A leucine on one helix of the target lies at the centre of this site, with the starting binder's second and third helices closing around it. The target is an HTH cro/C1-type domain-containing protein from Bacteroidota, possibly just one domain of it, and the binder is an 89-residue minibinder.

Target: MSFGNKIRQARHDKNIKQQNLAKHLNITQGTLSKIENDNLCISADDLLKVAAYTKTPVLKLLPDNVQTELQNDYANIISTHDQKDQAFHKRIIELEDLVTDLKSRKQELQDKIKRRDLKIEELKMKYAQVNNY

Starting binder: SSNAANMSPEEVEEALEELEEELDEILDEFRREKRRAGGDEAERERVREEALVEINEAGIEFLEKYPGNPMATIGAFRLLIKAEILLEQ

Here is the predicted structure of the unmutated complex.
């Protein structure tokens, strides 16, 4: 497994000198050179410090075969997240449709009430006319 | 710090759950800031880089809090990598 090449690449991508990364890790440049050449193992703490200092995902500092394995392990998580987003948007659309339908039914009932009120006033006038009495 | 190597599996799980909650908060803030940035590519990149640094700093703090515990270390790396993959969405 080769962590060293990944560390070197991350440092180069950000134009960071080897001595500056070594200072950040509180190790000598010689020690970092051994780490980058895979002649010395890097600690988990130092690997995270490299990731933070170079603004590089920890995943990209791992050997290629480990990256592939971990990405496959998380494929289901990503797919599940997409399915939740789709279900959420579908439910929003369904609720918007329901609101529109309820507004239409409200208007229809309001119109029915208005027609009934007019009919009641019409009958009241007829009743008043008949009672000559 | 002193008894991390002797943590029970239940204590490790609780510690990892706390880390996961912290990472979820970082991701939620990232998503809010990304929405605020809109189409400004420079601001979107700045927000992504800030979130990435925060994720890695949370991992560093966790390993300093629970030194010498392989299960906690492995769990932390898995949570950090999961957060990084979700950050790309």
């Amino acid at each position: 497994m080769s962590f060293g090449n990944k560390i070197r690449q991350a440092r180069h991508d950000k134009n960071i000198k080897q001595q500056n990364l070594a200072k950040h890790l509180n190790i000598t440049q010689g020690t970092l050179s051994k780490i980058e050449n895979d002649n010395l193992c890097i600690s988990a703490d130092d690997l995270l410090k490299v990731a933070a200092y170079t603004k590089t995902p920890v995943l990209k500092l791992l050997p290629d075969n480990v990256q592939t394995e971990l990405q496959n392990d998380y494929a289901n998580i990503i797919s599940t997240h997409d399915q939740k987003d789709q279900a959420f948007h579908k439910r929003i659309i369904e609720l918007e449709d329901l609101v529109t339908d309820l507004k239409s039914r409200k208007q229809e009932l309001q119109d029915k009430i208005k027609r009934r009120d007019l009919k009641i006033e019409e009958l009241k006038m007829k009743y008043a006319q008949v009672n000559n009495y | 710090s002193s008894n991390a190597a002797n943590m029970s599996p239940e204590e490790v799980e609780e510690a990892l759950e706390e880390l996961e909650e912290e990472l979820d908060e970082i991701l939620d803030e990232f998503r809010r800031e990304k929405r605020r940035a809109g189409g400004d590519e420079a601001e979107r990149e700045r927000v992504r880089e800030e979130a990435l640094v925060e994720i890695n700093e949370a991992g560093i703090e966790f390993l300093e809090k629970y030194p010498g515990n392989p299960m906690a270390t492995i769990g932390a790396f898995r949570l950090l990598i999961k957060a990084e993959i979700l950050l790309e969405q």

That leucine, L48, meets the binder's I60, L63, F77 and L80. Helix 2 continues toward the target's K55 loop, while helix 3 reaches the target's V58, L59, Y74 and I78. Every structure and binding change here is a computational prediction, not an observation. Edits always name binder residues, and each is made on the current lead, initially the starting binder.

## Design 1: position 49

E49->I replaces a helix 2 glutamate that rests against the target's K55 and forms a salt bridge with it. The edit is predicted to be tolerated, with no real gain, and the lead stays. Isoleucine still touches K55, so contact with the lysine's aliphatic stem may be enough.

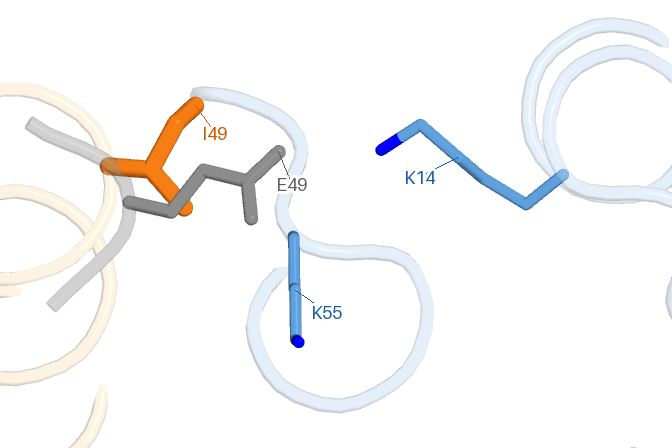
E49->I beside the target's K14 and K55, with the old side chain gray, the new one orange and target residues blue. Dashes in these pictures mark polar contacts in a single prediction; the description keeps to bonds found in a majority of the models.

## Design 2: positions 57 and 63

E57->L and L63->F come together on helix 2. E57 has no lasting target contact, while L63 lies against the target's A44, D45 and L48. The pair is predicted to bind more weakly and is dropped. The model cannot place this binder reliably. Phenylalanine may crowd the target helix, but neither edit is tested alone.

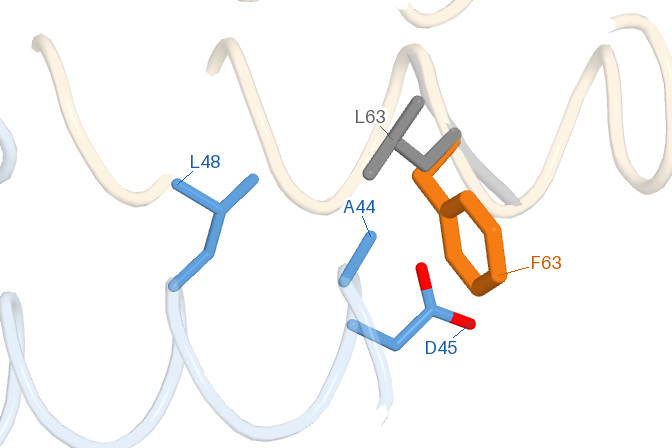
L63->F laid onto the earlier design's pose, with the target's A44, D45 and L48.

## Design 3: positions 51 and 85

A51->S changes a helix 2 residue without steady target contact, and I85->L a helix 3 residue touching the target's Y74 and I78. Predicted to bind more tightly, this becomes the current lead. S51 stays off the interface, while L85 adds the target's L59, although the binder's K82 loses Y74 and its E84 loses a hydrogen bond to L59. Leucine may fit this hydrophobic patch better, but the credit belongs to the pair.

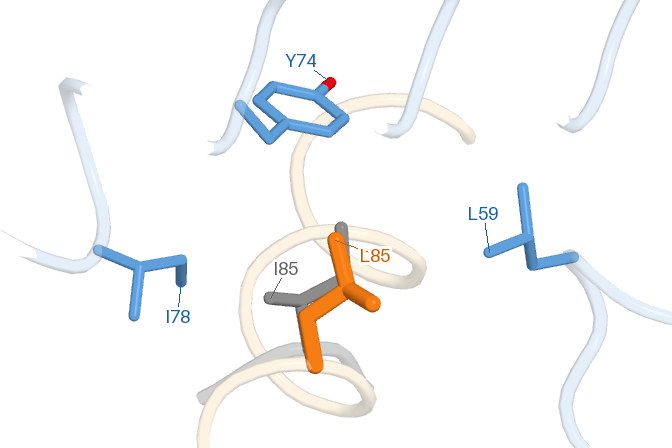
I85->L with the target's L59, Y74 and I78.

## Design 4: position 13

E13->Q removes a charge from helix 1, at a position making no regular contact with the target. Predicted binding is essentially unchanged, and the edit is not kept. Glutamine makes no contact either, which probably explains the indifference.

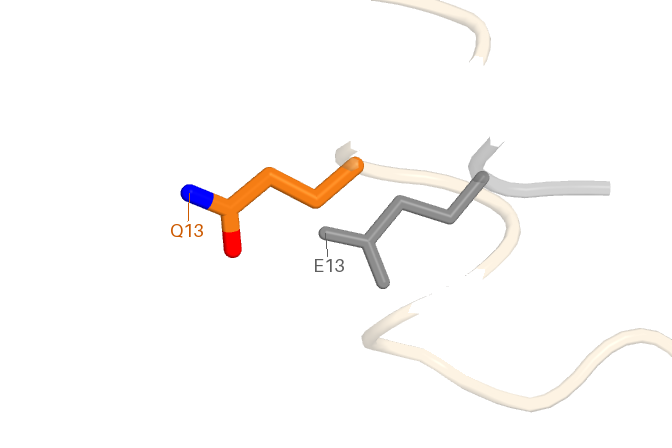
E13->Q, with no target residue close enough to draw.

## Design 5: position 80

L80->H alters a helix 3 leucine that meets the target's L48. The model finds this design far less likely to bind, and it is discarded. No dependable pose emerges; presumably a polar ring is a poor partner for the central leucine.

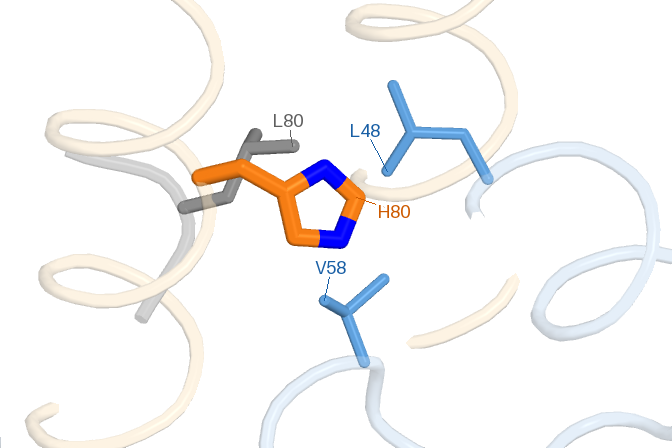
L80->H with the target's L48 and V58.

## Design 6: position 53

V53->N swaps a helix 2 valine that, in the current lead, leans on the target's K55. This is predicted to be severely damaging, so valine stays. The binder's placement becomes uncertain. Asparagine likely offers too little nonpolar surface to the lysine's stem, and it is also a poor helix former.

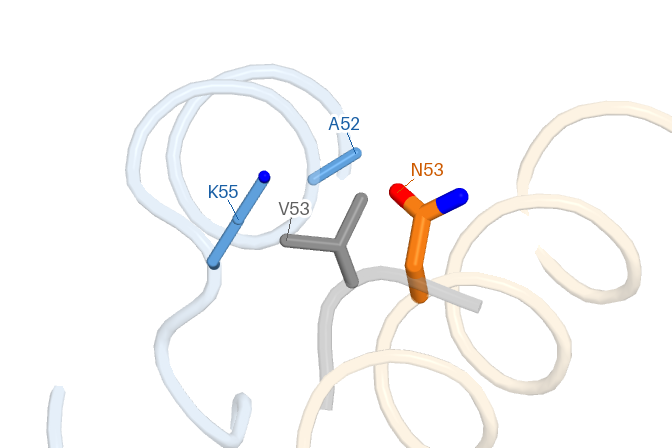
V53->N with the target's A52 and K55.

## Design 7: positions 52 and 86

L52->F enlarges a helix 2 residue lying along the target's K55, T56 and P57, while L86->V shrinks a helix 3 residue touching the target's I78 and H81. Together they are predicted to bind far more weakly, and both are dropped. With no trustworthy pose, I cannot separate possible crowding at the loop from lost contact at helix 3.

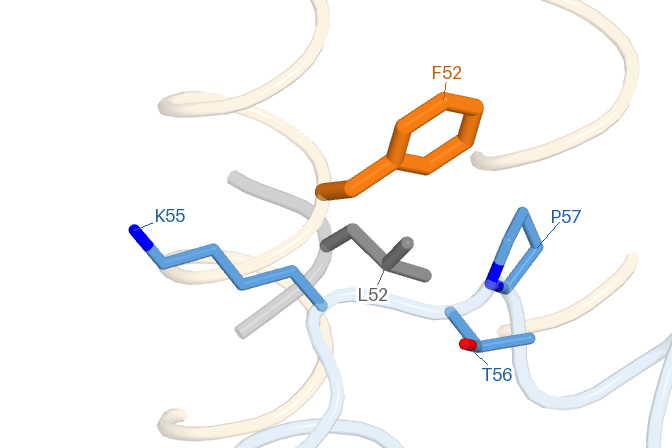
L52->F with the target's K55, T56 and P57.

## Design 8: position 60

I60->V trims a helix 2 side chain that contacts the target's L48 and K49. The model predicts about the same binding, and the lead is unchanged. Valine keeps both partners, suggesting the extra carbon is dispensable. Elsewhere, the binder's N56 gains a hydrogen bond to the target's A51 backbone, and its I81 loses the target's L59.

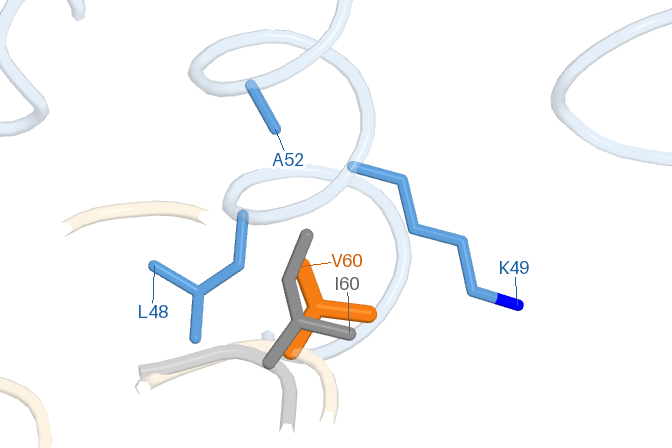
I60->V with the target's L48, K49 and A52.

## Design 9: position 84

E84->V replaces a helix 3 glutamate that sits against the target's P57 and V58 and hydrogen-bonds to the V58 backbone. By the model, binding becomes much less likely, and E84 is retained. The variant has no convincing pose. Valine cannot accept a hydrogen bond, so it probably leaves a backbone amide without its partner.

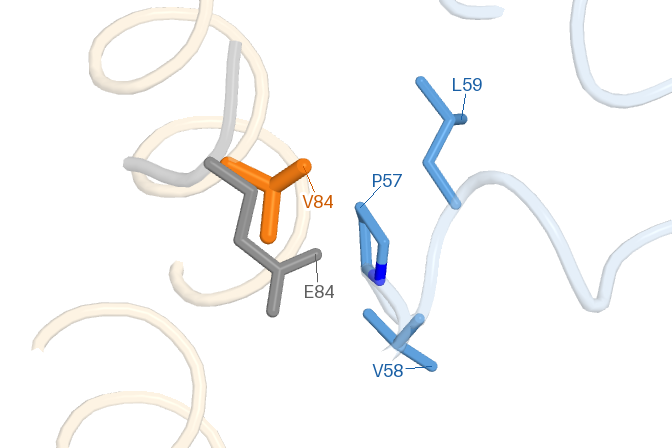
E84->V with the target's P57, V58 and L59.

## Design 10: position 89

Q89->I changes the binder's last residue, which lies just past helix 3 and touches the target's I78. The edit is predicted to be advantageous and enters the current lead. Isoleucine contacts both I78 and the target's H81, plausibly extending the hydrophobic surface. The binder's K82 regains the target's Y74, while its L86 loses I78 and its E49 loses a salt bridge to the target's K14.

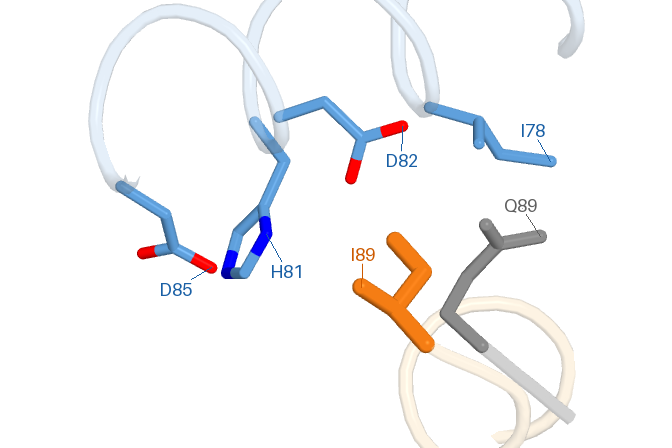
Q89->I with the target's I78, H81, D82 and D85.

## Design 11: position 56

N56->L replaces a helix 2 asparagine that faces the target's A51 and A52 and hydrogen-bonds to the target's T56 backbone. The design is predicted to bind more tightly and takes over as lead. Leucine gives up that bond but keeps both alanines and reaches the target's V58, so this spot seems to prefer nonpolar contact. The binder's E84 also recovers its hydrogen bond to L59.

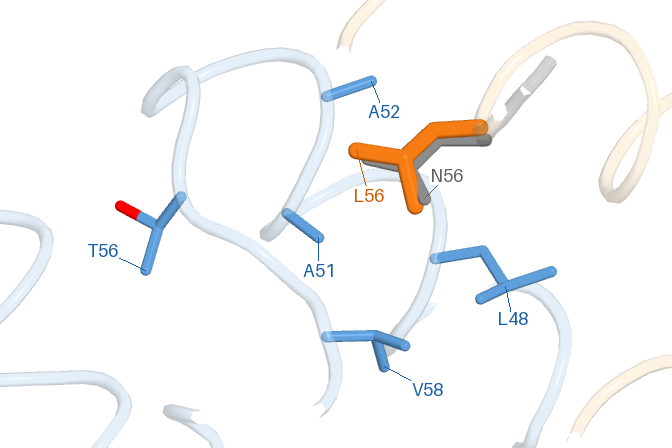
N56->L with the target's L48, A51, A52, T56 and V58.

## Design 12: position 78

R78->V removes a helix 3 arginine whose contact in the current lead is a backbone hydrogen bond to the target's Y74. Predicted binding is weaker, so arginine stays. Valine preserves that bond, and the contacts therefore do not explain the loss. Attraction to the target's D73, a salt-bridge partner in the starting binder, may matter.

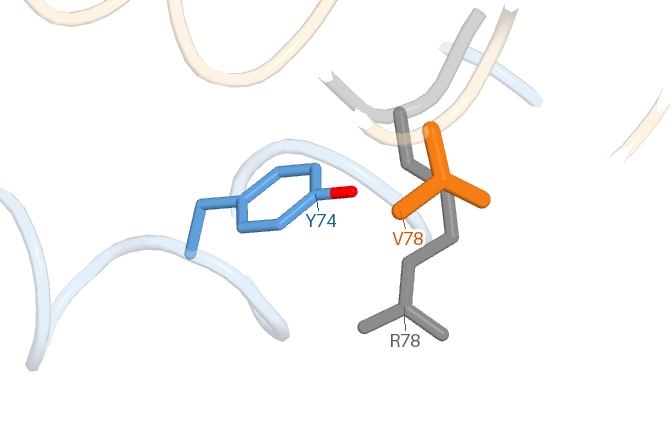
R78->V with the target's Y74.

## Design 13: position 85

L85->M substitutes a flexible chain for the leucine touching the target's L59, Y74 and I78. It is predicted to be tolerated but no better, and is not adopted. Methionine keeps those partners and adds the target's L70 and Q71, while the binder's K82 loses the target's I77. The cost of ordering methionine may offset its longer reach.

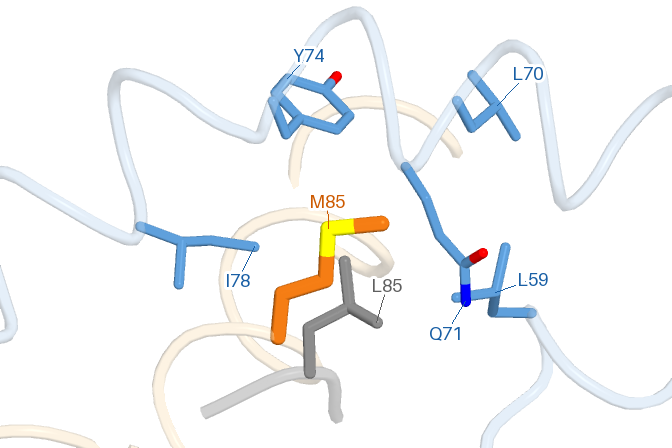
L85->M with the target's L59, L70, Q71, Y74 and I78.

## Design 14: position 56

L56->P puts proline within helix 2, where leucine contacts the target's A51, A52 and V58. This design is more likely to bind, by the model, and becomes the current lead. Proline keeps the alanines and trades V58 for the target's L48. The binder's E49 and V53 re-engage the target's K55, while its L52 loses the target's T56. Proline usually strains a helix, but here its compact nonpolar ring may let the helix settle differently.

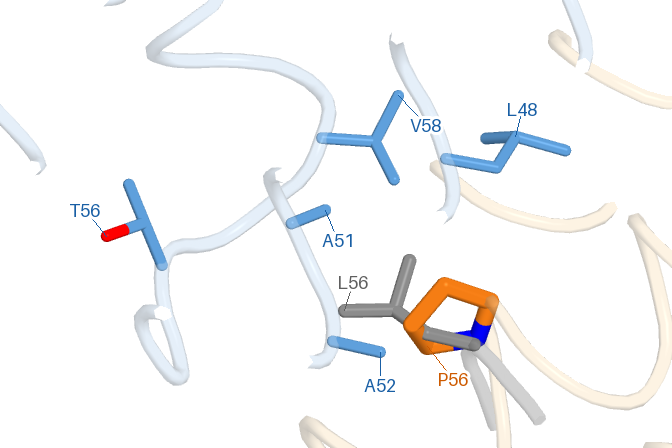
L56->P with the target's L48, A51, A52, T56 and V58.

## Design 15: positions 48 and 81

R48->K changes a helix 2 residue that only grazes the target's P57, and I81->N a helix 3 residue set against the target's V58, L59 and Y74. The combination is predicted to be damaging and is left behind. K48 has no steady contact, and N81 loses V58. A polar amide in this hydrophobic patch is the likelier cause, though it is not isolated.

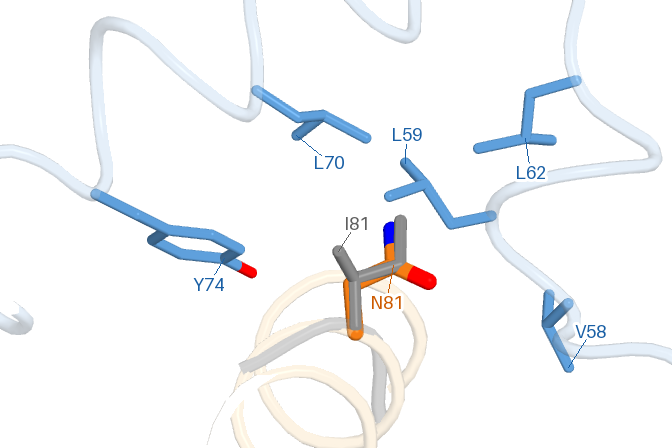
I81->N with the target's V58, L59, L62, L70 and Y74.

## Design 16: position 81

I81->W places a large aromatic where isoleucine meets the target's V58, L59 and Y74. The design is predicted to bind more weakly, and isoleucine remains. Tryptophan keeps these partners and adds the target's L62 and L70, so contacts alone do not account for the result. Its bulk may disturb the fit nearby.

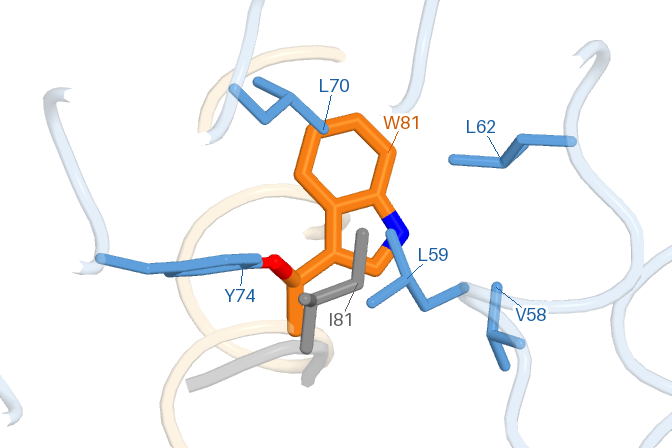
I81->W with the target's V58, L59, L62, L70 and Y74.

## What the target wants

The best overall is design 14, which carries A51->S, N56->P, I85->L and Q89->I. It has a confidently modelled interface and is predicted to bind far more tightly than the start.

Final binder: SSNAANMSPEEVEEALEELEEELDEILDEFRREKRRAGGDEAERERVREESLVEIPEAGIEFLEKYPGNPMATIGAFRLLIKAELLLEI

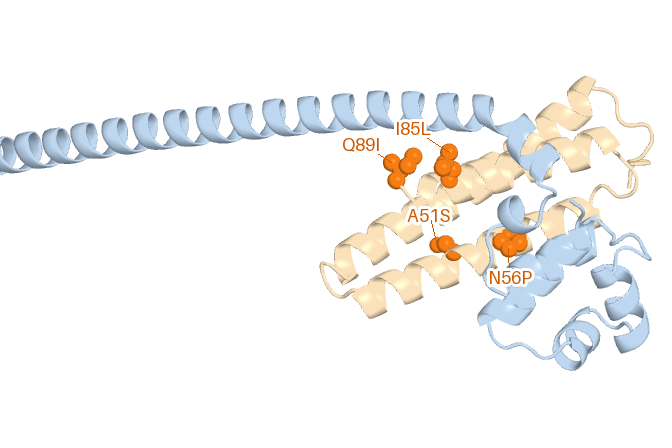
The final complex, target pale blue and binder pale orange, with side chains that differ from the start as orange spheres.

The predictions favor nonpolar side chains around the target's L48: proline at binder position 56, ahead of leucine and then asparagine, isoleucine or valine at 60, and leucine at 80. The binder's L63 and F77 complete this cluster, though neither is tested alone. Along the target's K55 to V58 stretch, they favor keeping the binder's L52, V53 and hydrogen-bonding E84, while the charge at 49 appears optional. Toward the target's Y74, I78 and H81, they favor arginine at binder position 78, isoleucine at 81 and 89, and leucine or methionine at 85.

They argue against polar replacements at 53, 80 and probably 81, against valine at 78 or 84, and against tryptophan at 81. Phenylalanine at 52 or 63 is suspect, on evidence from paired edits only. Touching more of the target does not by itself improve predicted binding; side-chain size and polarity have to suit the spot.